# Nanobody variants against a bacterial glutaredoxin

A tyrosine stands out at this site, set beside a proline between the two active-site cysteines of the target, a bacterial glutaredoxin. The binder is a nanobody (VHH). All structures and binding effects here are computed, not measured, and may be mistaken.

Target sequence: MQKVVIYTKPDCPYCADAKELFTKKGVQFEEIQVDKNPEKLQEMVKLSNRRSVPQIFINNKSIGGFEELSKLATSGELDTLLKTE

Starting nanobody: EVQLVESGGGLVQPGGSLRLSCAASGFTFSNYIMSWVRQAPGKGLEWIGRIGVLGELHYNPSLQSLVTISRDNSKNTLYLQMNSLRAEDTATYYCARLPEETDGAMDYWGQGTTVTVSS

Folding the sequences together gives this model.
């Protein structure tokens, strides 16, 4: 089972596009909103070394933000990651 | 230097169509969400819509039937197709870039291109 986690904020267009990408691929994801939860924001920063959203994790591996996600989607590598480990 | 240059504005009759272009330079166009915004004379800014990095489209619901946003990353160009134009669509039309690190705020804007709809 692939595990997708997305750290987001409300009113974040790149976050919305990231979620839309996984939804269109039929992939379930966990959304962690960080705007009113400082513990989750600190968790995101610790795991990604970034304070910006979105931050995407697949199978507990940091993908990065939307730029990195979109490159994987365009190259086809995202589908490979989502099928297996 | 980030530059956005709109073109394609002009005078058009009611019911007509017009395609606006926004030429982008000074940044990796394909990595950014891009937006269209307009300002009618004496009015505030009105958001038209945006197109995402992978083509994700979002429109102002009041305008969604009149406009189509597209992009051509090979030409670093953003487009706005407008159909069935009305006098109230007279405005200056701006393209703008939406940075990943800003919570919805657009950081660079073009100078605008003016569309006048008049019989």
């Amino acid at each position: 089972m692939q595990k997708v986690v997305i750290y987001t904020k409300p009113d974040c267009p790149y976050c919305a596009d990231a979620k839309e990408l996984f939804t269109k691929k039929g992939v379930q994801f966990e959304e962690i909103q960080v705007d009113k939860n400082p513990e989750k924001l600190q968790e995101m920063v610790k795991l990604s070394n970034r304070r910006s959203v979105p931050q995407i994790f697949i199978n507990n591996k940091s993908i990065g933000g939307f730029e990195e996600l979109s490159k994987l989607a365009t190259s086809g590598e995202l589908d490979t990651l989502l099928k297996t480990e | 230097e980030v530059q956005l240059v709109e073109s394609g504005g002009g005078l058009v009759q009611p019911g007509g169509s017009l395609r606006l272009s926004c030429a982008a330079s000074g940044f990796t166009f394909s990595n950014y969400i891009m937006s269209w915004v307009r300002q009618a004379p004496g009015k505030g800014l009105e958001w038209i819509g945006r197109i995402g990095v992978l083509g994700e489209l979002h429109y102002n619901p009041s305008l969604q039937s009149l406009v189509t946003i597209s992009r051509d990353n090979s030409k670093n160009t953003l487009y706005l197709q407008m159909n069935s134009l009305r006098a109230e669509d007279t405005a200056t039309y701006y393209c703008a870039r939406l940075p990943e690190e800003t919570d919805g705020a657009m950081d660079y804007w073009g100078q605008g291109t003016t569309v006048t709809v008049s019989s």

Numbering runs sequentially along each chain, without an antibody scheme. Each trial is compared with the baseline, meaning the best design so far, and only improvements are carried forward.

## Trial 1: G52K

The binder's G52, in CDR2, just grazes target D17. With lysine here, predicted affinity decreases sharply. The variant has no reliable binding pose, perhaps because a long side chain cannot fit where glycine lets the loop approach the target helix.

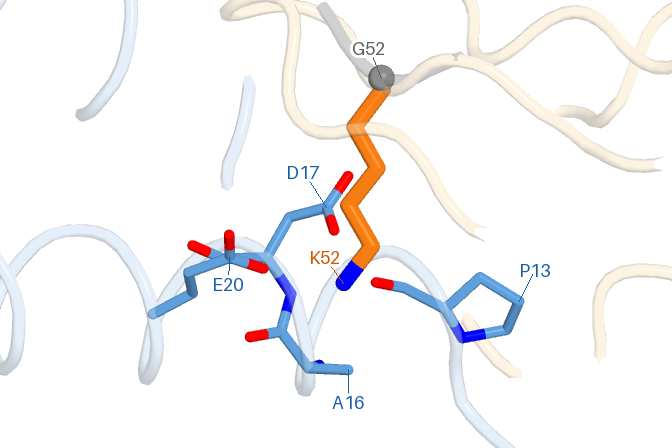
G52K overlaid on the baseline pose, with the old residue in gray, the new one in orange and target P13, A16, D17 and E20 in blue. These views use one predicted model apiece and draw its polar contacts as dashes; the text goes by what most predictions agree on, which may be fewer bonds.

## Trial 2: L98V

In CDR3, L98 rests against target P13, and its backbone hydrogen-bonds to target Y14. The valine variant is a poorer predicted binder. Both contacts survive, but binder E100 loses its hydrogen bond to the backbone of target F66. Valine branches closer to the main chain, which may shift the loop.

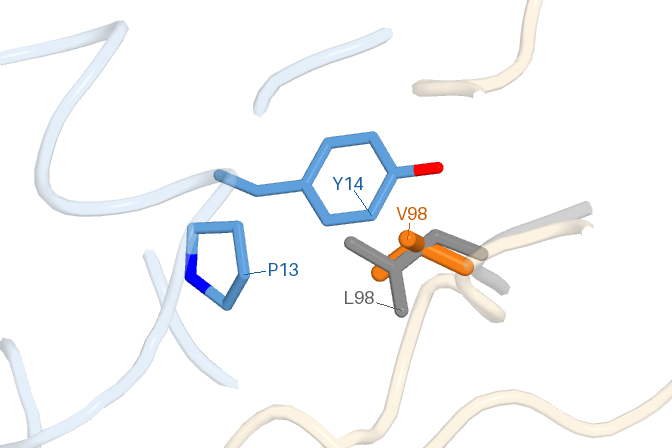
L98V beside target P13 and Y14.

## Trial 3: G52R

Arginine now replaces binder G52, at its glancing contact with target D17. The result is expected to be a much weaker binder, and no convincing complex emerges. Arginine and lysine could both pair with aspartate in principle, so lack of room probably outweighs charge attraction.

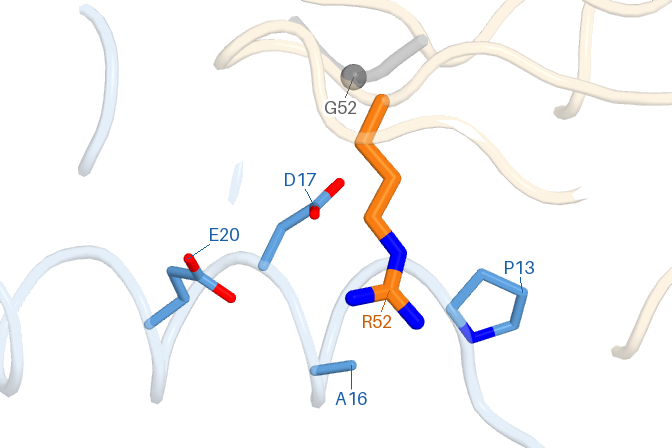
G52R with target P13, A16, D17 and E20.

## Trial 4: R50S

R50 in CDR2 lies against target P13. Shortening it to serine brings a large decrease in predicted affinity and leaves the pose uncertain. Arginine's long side chain can act as a packing surface, and serine probably cannot reach the proline ring.

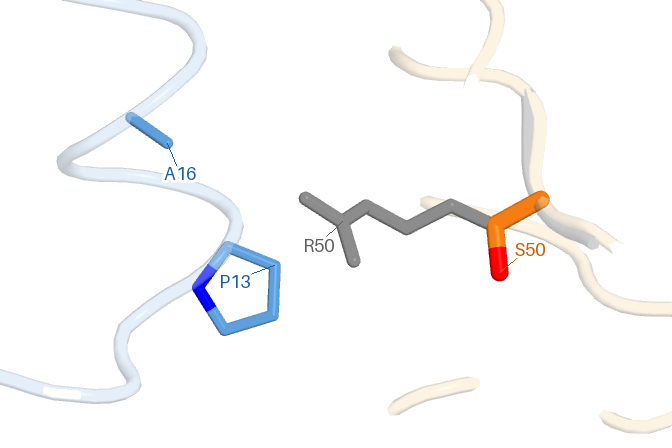
R50S overlaid on the baseline pose, near target P13 and A16.

## Trial 5: V53W

The binder's V53, also in CDR2, makes a hydrophobic contact with target F66. Tryptophan gives a far poorer predicted binder, with no dependable pose. Both residues are hydrophobic, so bulk is the likelier problem.

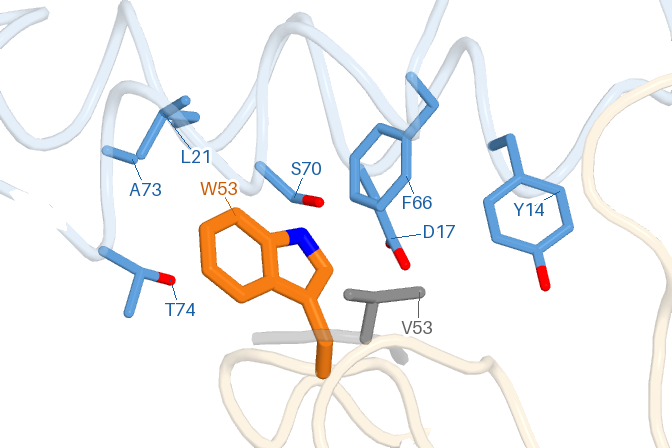
V53W among target Y14, D17, L21, F66 and S70.

## Trial 6: L54H

L54 in CDR2 nestles against target L21, F66 and S70. Predicted affinity decreases steeply when histidine takes its place. The complex cannot be modelled with confidence, but a flat, polar ring plausibly suits this mostly nonpolar patch less well than leucine.

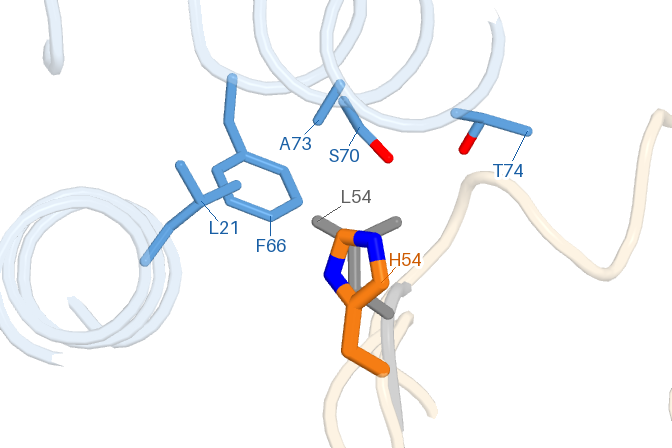
L54H facing target L21, F66, S70, A73 and T74.

## Trial 7: I33F

From CDR1, I33 contacts target P13 and Y14, with a backbone hydrogen bond to the latter. Phenylalanine is expected to make a much weaker binder. No trustworthy pose results, suggesting that the larger ring crowds the target's proline and tyrosine.

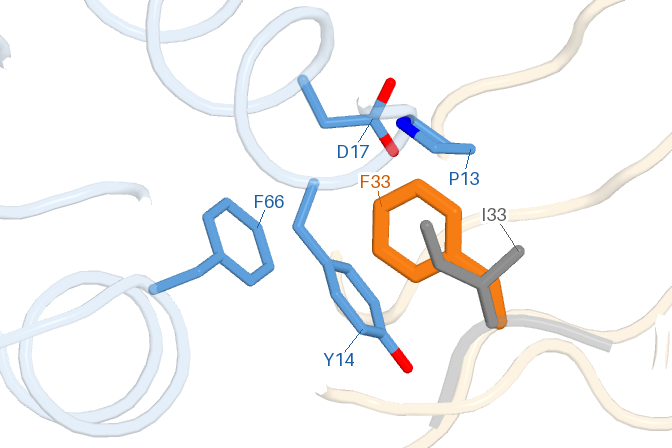
I33F with target P13, Y14, D17 and F66.

## Trial 8: R50A and D103L

Alanine replaces binder R50, which leans on target P13, while leucine replaces CDR3's D103, which skims target K9 and D11. Together they greatly decrease predicted affinity, leaving no clear binding mode. Lost packing at position 50 would agree with trial 4, though the two effects cannot be separated.

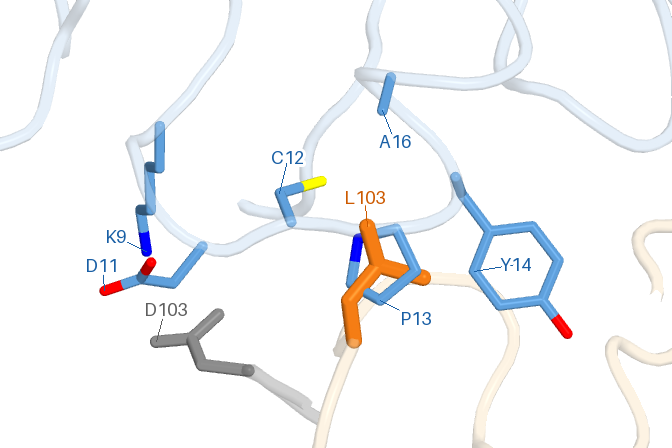
D103L overlaid on the baseline pose, near target K9, D11, C12, P13 and Y14.

## Trial 9: E56F and L98W

E56 in CDR2 touches target D17 and E20, holding its negative charge close to that of D17. It becomes phenylalanine, while binder L98, on target P13, becomes tryptophan. Predicted affinity increases, and both replacements enter the baseline.

F56 lies along target D17, E20, L21 and K24, plausibly relieving repulsion while covering more of the helix. W98 keeps leucine's contacts and adds packing against target Y14. Meanwhile, binder E100 loses its contact with Y14 and its hydrogen bond to the target's F66 backbone, and sits near the like-charged target E67. This trial alone cannot assign the gain to either replacement.

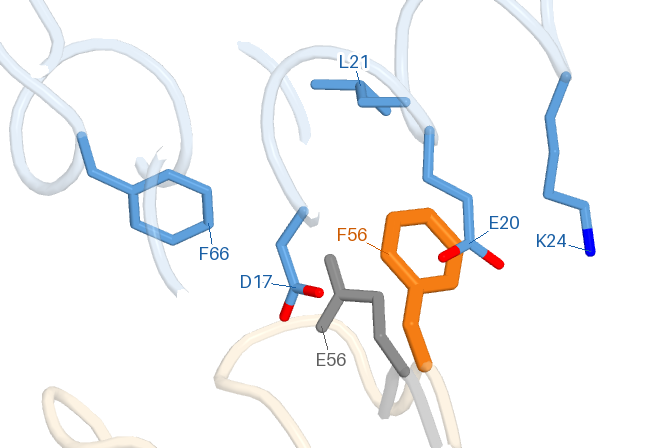
E56F alongside target D17, E20, L21, K24 and F66.

## Trial 10: W98D

Binder W98 covers target P13 and Y14. With aspartate, the design is a poorer predicted binder. The backbone hydrogen bond to Y14 remains but the packing disappears, which suggests that these rings need a nonpolar partner.

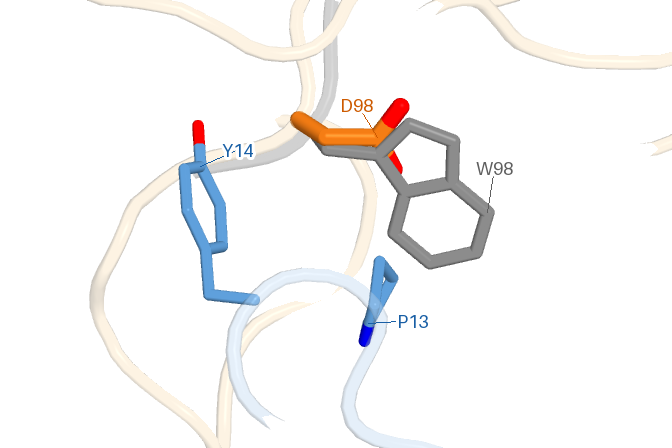
W98D next to target P13 and Y14.

## Trial 11: P99N

P99 in CDR3 has only marginal contact with target Y14. The asparagine variant is expected to be a stronger binder and becomes the baseline.

N99 itself still hardly meets the target. Its neighbour E100, however, now packs against target Y14 and P54, regains the hydrogen bond to the F66 backbone and escapes the charge of E67, while binder E101 loses its packing on target S52. Removing proline's backbone constraint probably lets the loop settle more favorably.

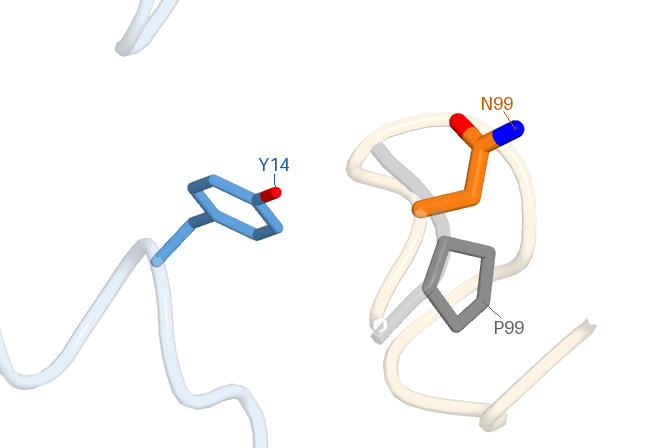
P99N near target Y14.

## Trial 12: H58Y and G104N

Tyrosine replaces CDR2's H58, which hydrogen-bonds to target E20, and asparagine replaces CDR3's G104, which brushes target P13. Predicted affinity is essentially unchanged, so neither is kept.

N104 contacts target C12, P13 and Y14 and hydrogen-bonds to the backbones of target Y14 and V53. Against that, Y58 loses the bond to E20, and binder D103 no longer packs against target K9. The gains and losses may cancel.

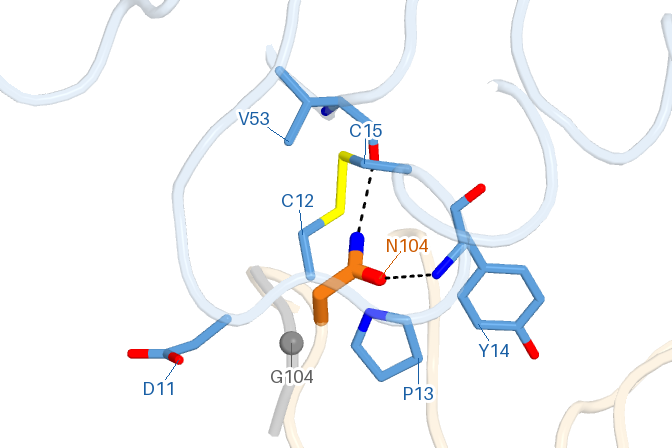
G104N with target D11, C12, P13, Y14, C15 and V53.

## Trial 13: L54Y

Binder L54, seated against target L21, F66 and S70, becomes tyrosine. This is a far poorer predicted binder.

The contacts do not explain why. Y54 keeps the same partners and adds hydrogen bonds to S70, while binder I33 and V53 gain contacts with target D17. Taken with the histidine result, this hints that the patch prefers an aliphatic side chain to a ring bearing polar atoms.

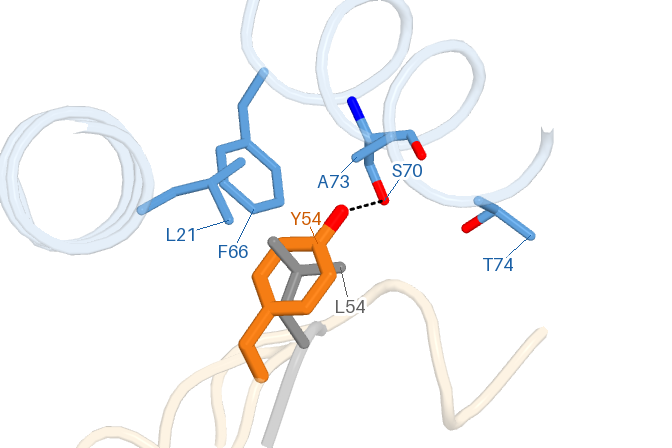
L54Y facing target L21, F66, S70, A73 and T74.

## Trial 14: Y32Q

Y32 in CDR1 lightly touches target Y14. Replacing it with glutamine decreases predicted affinity, even though Q32 forms a hydrogen bond to Y14. The contacts leave this unexplained, although the aromatic ring may help support the binder's own loop.

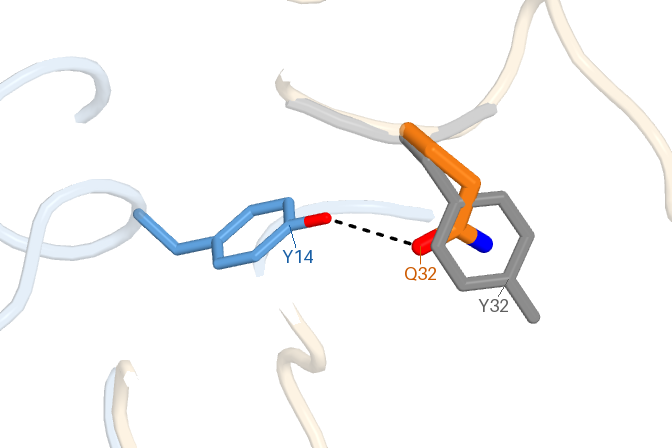
Y32Q beside target Y14.

## Trial 15: I33R

Arginine replaces binder I33 where it meets target P13 and Y14. A large decrease in predicted affinity follows, and the pose becomes unreliable. As with phenylalanine, the side chain is probably too big, and here it also brings a charge to a largely nonpolar contact.

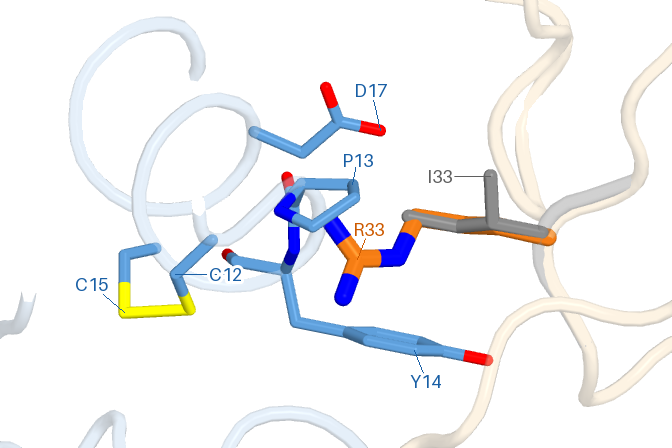
I33R overlaid on the baseline pose, with target C12, P13, Y14, C15 and D17.

## Trial 16: W98L

Binder W98, lying against target P13 and Y14, returns to leucine. Predicted affinity increases, and the replacement is kept.

L98 retains the P13 contact and the backbone hydrogen bond to Y14 but gives up packing on that tyrosine, so the contacts alone do not account for the gain. Leucine may simply fit the loop with less strain. This points to E56F as the useful half of trial 9, although P99N has since changed the surroundings.

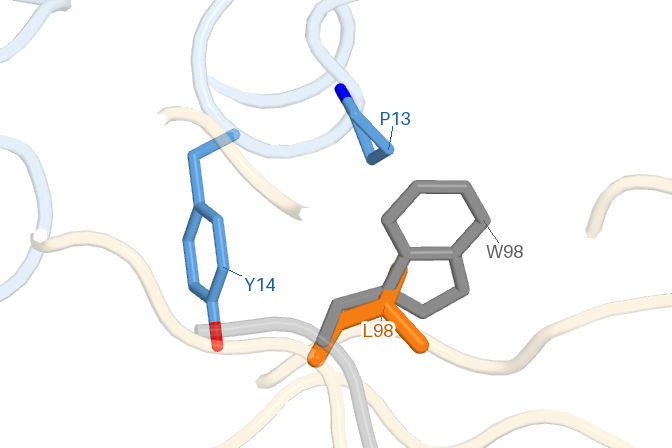
W98L against target P13 and Y14.

## What this target wants from a binder

The best design comes from trial 16. It differs from the start by E56F and P99N and is expected to be a much stronger binder, with a confidently modelled interface.

Final nanobody: EVQLVESGGGLVQPGGSLRLSCAASGFTFSNYIMSWVRQAPGKGLEWIGRIGVLGFLHYNPSLQSLVTISRDNSKNTLYLQMNSLRAEDTATYYCARLNEETDGAMDYWGQGTTVTVSS

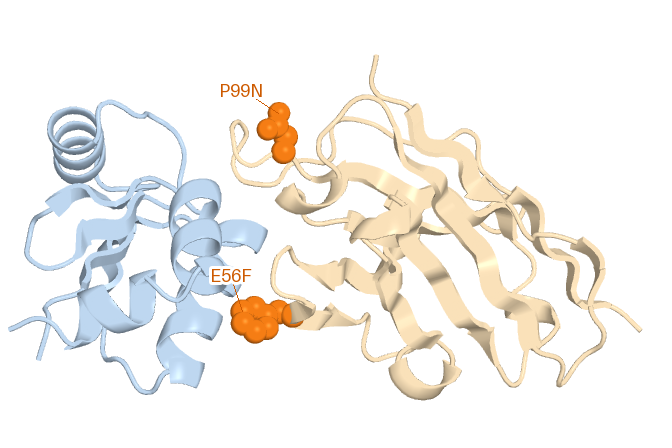
The final complex, with the target in pale blue, the binder in pale orange and the side chains that differ from the start as orange spheres.

The predictions favor surrounding target P13 and Y14 with medium-sized aliphatic side chains, binder I33 and L98, with the long R50 also reaching the proline. In CDR2 they favor glycine at 52, compact hydrophobic V53 and L54 against target F66, and an uncharged aromatic F56 along the helix bearing target D17 and E20. Binder H58 adds a hydrogen bond to E20.

In CDR3, they favor asparagine over proline at 99. In the final model, binder E100 hydrogen-bonds to the backbones of target F66 and E67, binder E101 hydrogen-bonds to target S52, and binder D103 forms a salt bridge with target K9, though none of these positions is tested alone.

On the binder, the predictions argue against large side chains at 33, 52 and 53, polar rings at 54, a short residue at 50, glutamine at 32, and valine, aspartate or tryptophan in place of leucine at 98. Extra contacts or hydrogen bonds do not by themselves make a better predicted binder.